# Substitutions in a minibinder against inosine monophosphate dehydrogenase

The target was protein-inosine monophosphate dehydrogenase from Gammaproteobacteria.

Target sequence: MSGVGDYLVAEPVTITADADVYAAVHLILSNQVSGIVVVDHNGMLLGMLSELDCLRAMVTSVYNGGEPGGALVGDIMIKNVVVNRSDENILEVASSMLNDSHRRRPVLDKQGRLTGQITCRQILKAVTKYKE

Starting binder: DKYNEMLKKGKSAEYKGYTYKSVDVKISGDTAVVTFYAKRNNSDRAFYTTYRFKKDDDGNWYSFFNQ

Folding the sequences together gives this model.
Amino acid sequence: MSGVGDYLVAEPVTITADADVYAAVHLILSNQVSGIVVVDHNGMLLGMLSELDCLRAMVTSVYNGGEPGGALVGDIMIKNVVVNRSDENILEVASSMLNDSHRRRPVLDKQGRLTGQITCRQILKAVTKYKE
Amino acid sequence: DKYNEMLKKGKSAEYKGYTYKSVDVKISGDTAVVTFYAKRNNSDRAFYTTYRFKKDDDGNWYSFFNQ
Repeated sequence: MSGVGDYLVAEPVTITADADVYAAVHLILSNQVSGIVVVDHNGMLLGMLSELDCLRAMVTSVYNGGEPGGALVGDIMIKNVVVNRSDENILEVASSMLNDSHRRRPVLDKQGRLTGQITCRQILKAVTKYKE
Repeated sequence: DKYNEMLKKGKSAEYKGYTYKSVDVKISGDTAVVTFYAKRNNSDRAFYTTYRFKKDDDGNWYSFFNQ
């Protein structure tokens, strides 16, 4: 087992920050993912947004008398995102993800552009040599 | 091949109450990165989303966002 890039760069679902939570939930549900990556128009990472983050935002909006999905992605996204690179050691990345309780992390190139993501699922596939 | 038309810049499709239009397509070998301009039907609020596709051994494009 070697670097992240050898086995585990999943194709992330992305959204722009000017979308609303309705759009984010649409992408999460329609693509059957538990999280999405927020990027600017140049593909640079701005944040991440999980299904739990969307649920929290929807509940907060309703309690404040607003539309469930009316908040903007840019206003509710997680901005302090831990990222990885494709040349990092996969076991060290997995240990770090466990320590931080992260189920997914963006993978960036040296210029900071989003090139993929790593997920617990992809790591499990790699370590068990899962086929199919 | 249901994804071939969406890999052509300027094509539109509707999916689950949203209208998607491909506005940027970058193909490199067996990988394609497509940026869509999308909006919920009957709404002025739009957003961009980017999908990555791979071509299988049969020449069919697929997206593998699995979680």

All structures and outcomes described here were computed, and none was measured experimentally.

## T49P + Y51W

T49P + Y51W, both in binder strand 4, underperformed the starting design, the initial reference, by a wide margin in silico. The original side chains had hydrogen-bonded to the backbone of target T14 and to target N31, respectively. The candidate could not be placed reliably, perhaps because proline removes a hydroxyl and disrupts strands.

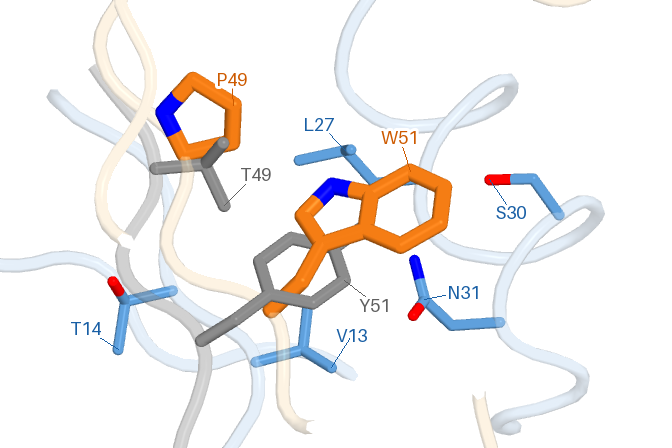
Y51W and T49P near target T14 and N31, with old side chains gray, new ones orange and target residues blue. The close-ups each come from a single predicted structure, whose polar contacts are dashed; a bond that most other predictions lack is treated as absent in the text.

## K16F + Y18F

K16F + Y18F was expected to be a much weaker binder. Loop residue K16 had only grazed the target, but Y18, in strand 2, had packed against target A23 and H26 and hydrogen-bonded to the Y22 backbone. Phenylalanine cannot make that bond, which may explain why no dependable binding mode emerged.

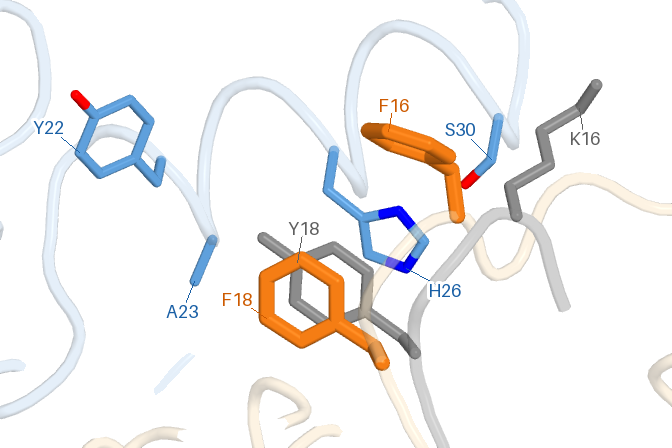
Y18F and K16F beside target Y22, A23, H26 and S30.

## Y48L + T49P

With Y48L + T49P, the candidate underperformed severely in silico, and its placement was uncertain. Binder Y48 had paired its backbone with target T16 and packed against T16 and H41. Proline next door plausibly distorted this pairing, although leucine's effect was not isolated.

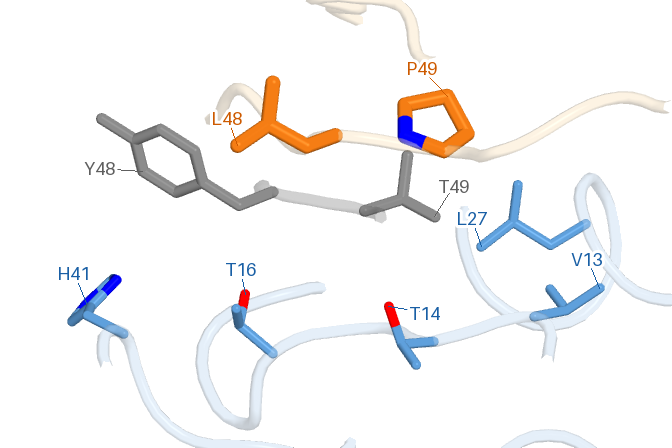
Y48L and T49P near target T14, T16 and H41.

## K16Y + A46K

The loop substitutions K16Y + A46K gave a far weaker predicted binder with no credible docking position. Binder K16 had merely brushed target H26 and S30, and A46 target D18. Such faint contacts did not explain the loss.

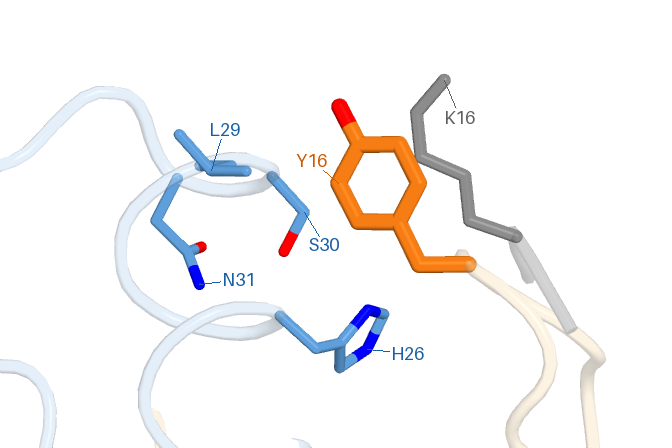
K16Y, overlaid on the earlier pose, near target H26 and S30.

## Y51W + F64Y

Y51W + F64Y outperformed the reference in silico and replaced it. Binder W51 gave up tyrosine's hydrogen bond to target N31 but packed against both N31 and L27, while loop residue Y64 kept only faint contact with target E11. Binder T50 gained backbone pairing with target T14, though binder R45 lost its salt bridge to target D20.

The larger indole may suit this partly nonpolar helix face, but neither substitution was tested alone. The result also pointed to proline as the first candidate's likelier problem.

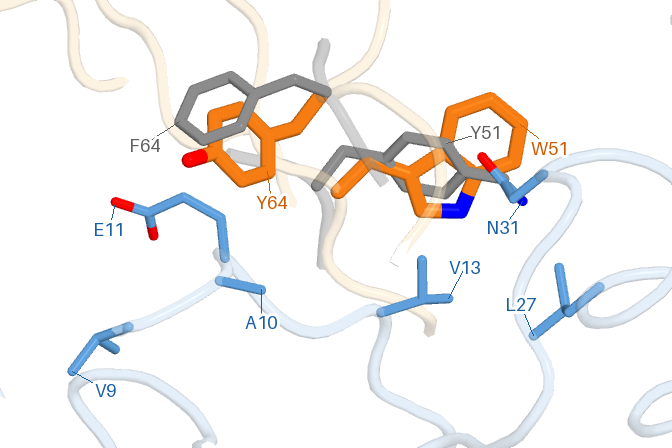
Y51W and F64Y near target E11, L27 and N31.

## R52F + Q67R

R52F + Q67R underperformed the new reference in silico. In strand 4, F52 still lay against target E11 but could not complement its charge. Terminal R67 exchanged a hydrogen bond to target Q117 for one to the Q32 backbone and packed on target Q32, V33 and R121. Proximity to another arginine may have offset those gains.

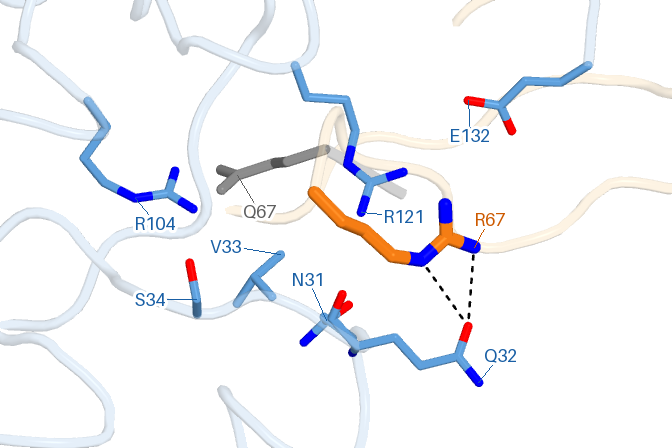
Q67R near target Q32, V33 and R121.

## K16Y + W51Y

A much weaker binder was expected from K16Y + W51Y, which could not be positioned with confidence. Binder K16 had rested on target S30, and W51 on target L27 and N31. Since the starting design had docked with Y51, suspicion fell on the bulky ring at 16.

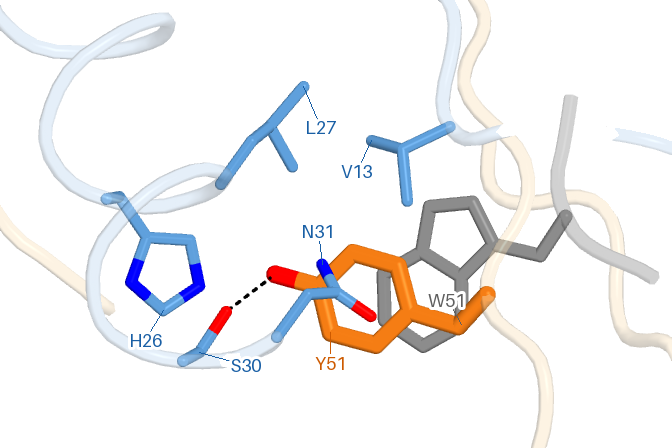
W51Y beside target L27, S30 and N31.

## Y20L + N66I

In silico, Y20L + N66I underperformed badly, yielding no reliable complex. Binder Y20, in strand 2, had hydrogen-bonded to target H26, and loop residue N66 had leaned on target Q32. Purely aliphatic replacements may have been poor matches for these polar partners.

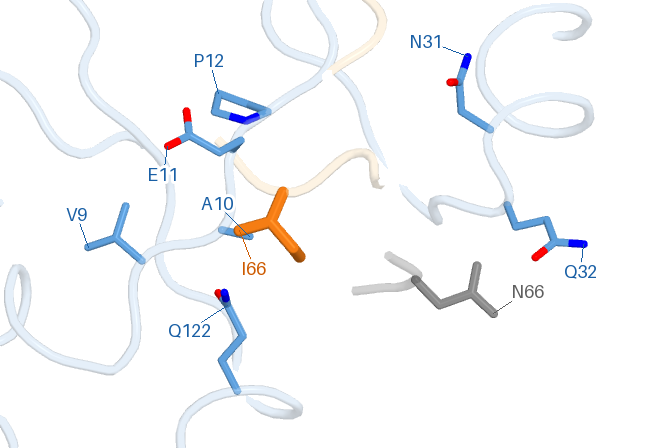
N66I, overlaid on the earlier pose, near target N31 and Q32.

## K16A + F47V

K16A + F47V was expected to bind far more weakly. Binder F47, in strand 4, had covered target I15, A19 and A23, whereas valine packed on I15 and L27. A16 only skimmed target H26. The binder shifted, and its Y18 lost the hydrogen bond to target Y22, suggesting that valine underfilled the hydrophobic patch.

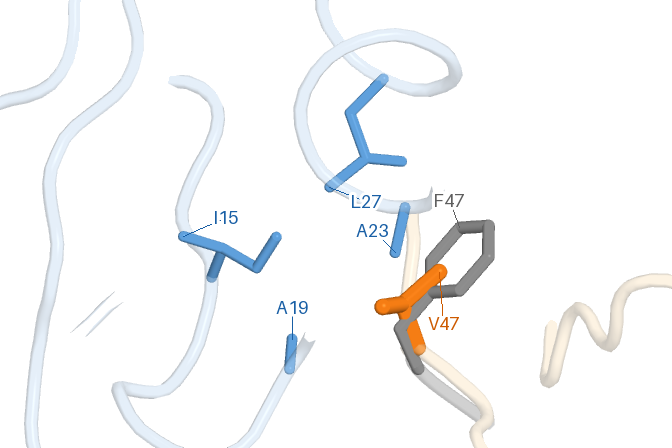
F47V, with the old binder overlaid on the new pose, near target I15, A19, A23 and L27.

## R40F + F47Y

R40F + F47Y underperformed heavily in silico and lacked a convincing pose. Binder R40, in strand 3, had formed a salt bridge with target D20 and packed on target Y22. Phenylalanine removed that charge, while Y47 added a hydroxyl where the target offered nonpolar side chains. Either could have been costly.

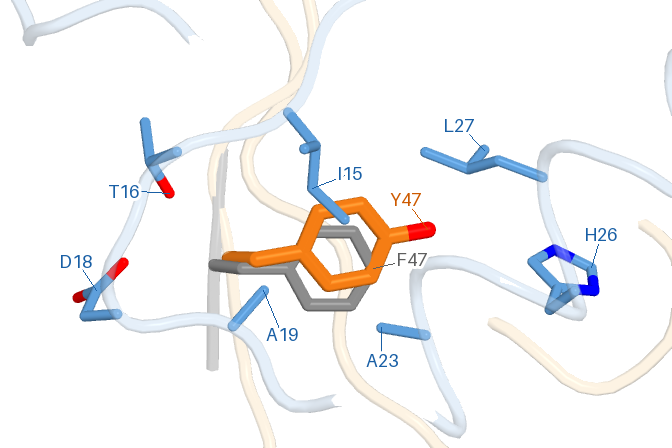
F47Y near target I15, A19 and A23.

## Y18F + F47Q

For Y18F + F47Q, the prediction was a much weaker binder with no settled orientation. The pair removed the hydroxyl that had bonded to the backbone of target Y22 and A23, and swapped the ring covering target I15 for a polar amide. Both probably suited the site poorly.

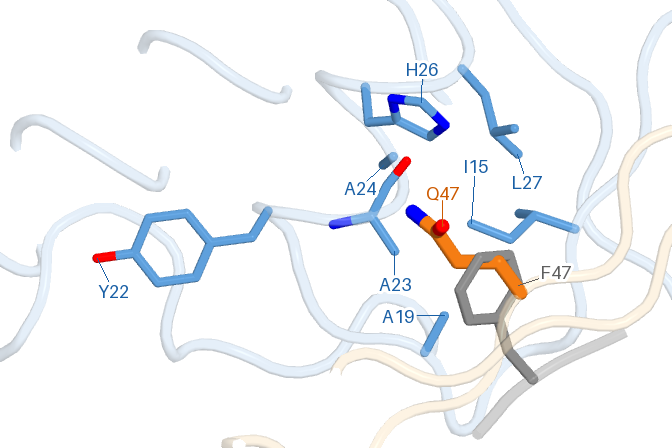
F47Q, overlaid on the earlier pose, near target I15, A19 and A23.

## Y15H + Y20E

Y15H + Y20E underperformed greatly in silico, with no trustworthy placement. Binder Y15, in strand 1, had only edged target H26 and S30, while Y20 had hydrogen-bonded to H26. The shorter, charged glutamate may have been unable to preserve that bond.

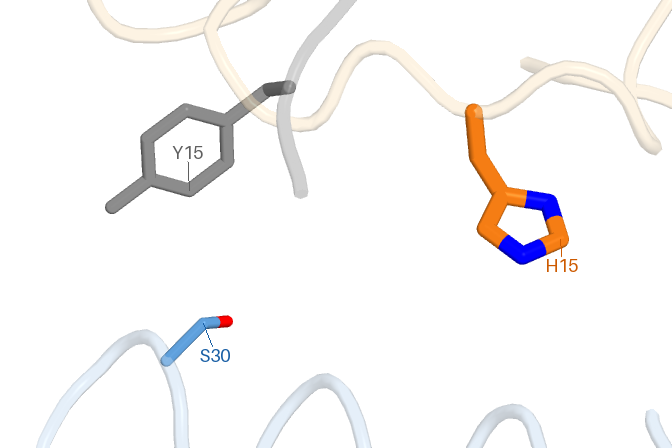
Y15H, overlaid on the earlier pose, near target S30.

## R40Y + Q67M

R40Y + Q67M was expected to be a weaker binder. Y40 touched target D20 without a salt bridge, and M67 traded the hydrogen bond to target Q117 for packing on target V9. The pose moved, breaking the bonds from binder Y18 to target Y22 and binder Y20 to target H26. New hydrogen bonds elsewhere apparently did not compensate.

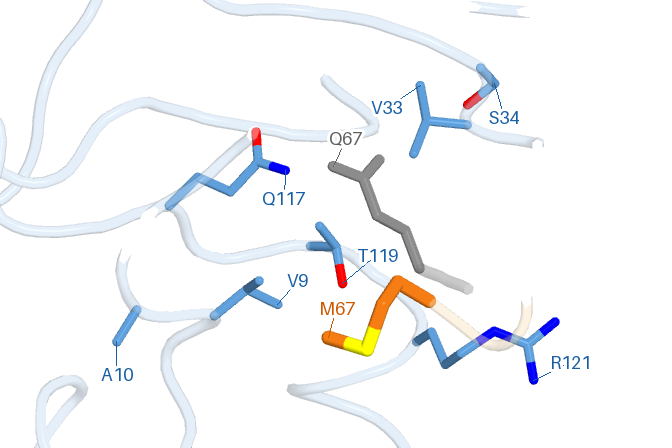
Q67M near target V9 and Q117.

## Y48F + T50S

Y48F + T50S performed on a par with the reference in silico and was not carried forward. Both strand 4 residues kept their backbone pairing, F48 with target T16 and S50 with target T14, though serine lost threonine's packing. Main-chain bonding probably explained this tolerance.

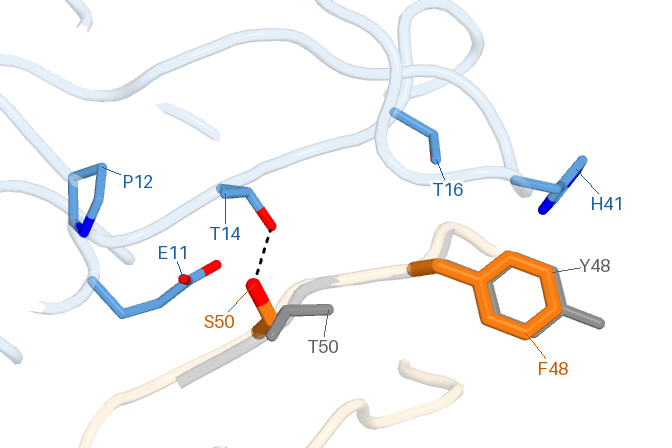
Y48F and T50S near target T14, T16 and H41.

## K16R + Y18L

K16R + Y18L underperformed by a large margin in silico. R16 rested on target S30 as lysine had. L18 still touched target H26 but lost the packing on A23 and the bonds to the Y22 and A23 backbone. Binder Y20 also lost its bond to H26. Losing the tyrosine at 18 seemed the likelier cause.

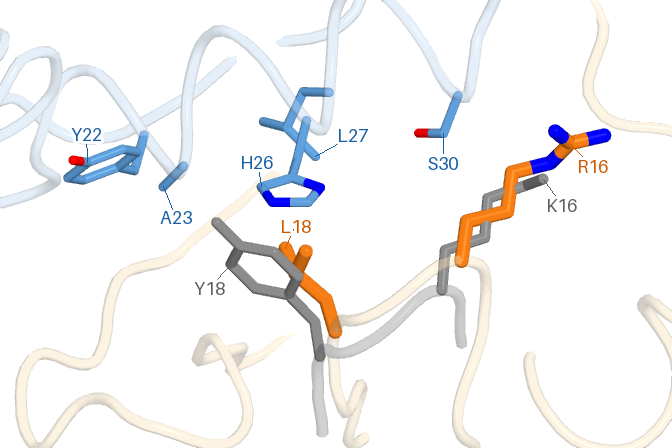
Y18L and K16R beside target Y22, A23, H26 and S30.

## S63P + N66R

S63P + N66R was expected to be a stronger binder and became the reference. In strand 5, P63 only brushed target N31, like serine before it. R66 left target Q32 for faint contact with V9 and Q122. Binder F65 gained packing on target N31, and binder Q67 a hydrogen bond to target S34. Proline may have steadied the tail, but the contacts did not establish this.

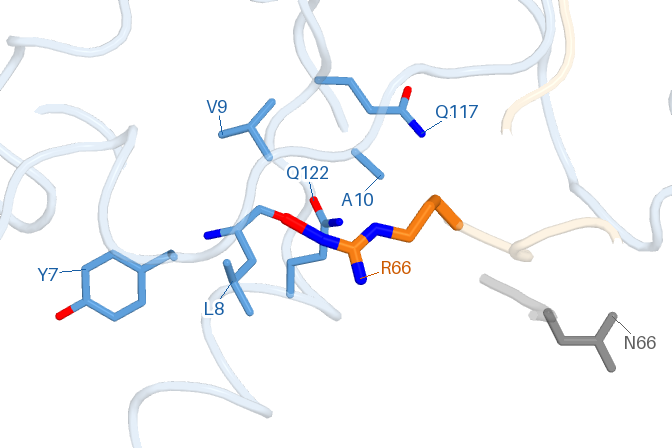
N66R, with the old binder overlaid on the new pose, near target V9 and Q122.

## F65A + R66Y

F65A + R66Y outperformed that reference in silico and was adopted. In the binder's tail, A65 gave up phenylalanine's packing on target N31 and Q32, and Y66 lightly touched target N31, Q32 and V33. Elsewhere, binder W51 gained packing on target S30, binder Y15 on target H26, and binder T50 another hydrogen bond to target T14. Less bulk at 65 may have let the sheet settle closer.

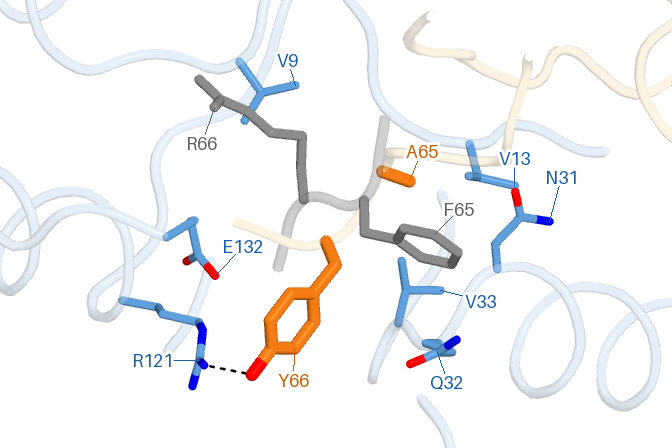
R66Y and F65A near target N31, Q32 and V33.

## The resulting design

This last candidate was the best overall. It carried Y51W, S63P, F64Y, F65A and N66Y, had a confidently modelled interface, and far outperformed the start in silico.

Final binder: DKYNEMLKKGKSAEYKGYTYKSVDVKISGDTAVVTFYAKRNNSDRAFYTTWRFKKDDDGNWYPYAYQ

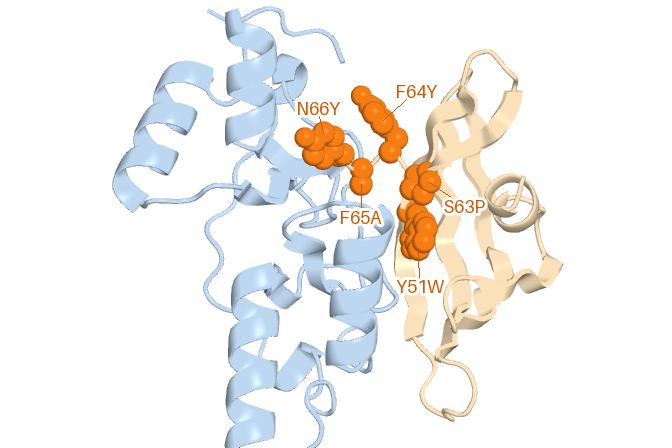
The final complex, with the target pale blue, the binder pale orange and changed side chains as orange spheres.

## What the target wants

The predictions favored a regular strand at binder positions 48 to 50, paired with the backbone of target T14 and T16. Conservative changes at 48 and 50 were tolerated, whereas both candidates with proline at 49 fared poorly.

Beside that strand, they favored phenylalanine at binder position 47 over target I15, A19 and A23, and tryptophan at 51 against target L27, S30 and N31. The preferred polar anchors were binder Y18 to the backbone of target Y22 and A23, binder Y20 to target H26, and binder R40 to target D20. The tail from 63 to 66 accepted the most change.

Because substitutions came in pairs, individual effects remain inferences. On that basis, the predictions argued against aromatic rings at 16, smaller or more polar residues at 47, and losing the hydroxyls at 18 and 20 or the charge at 40.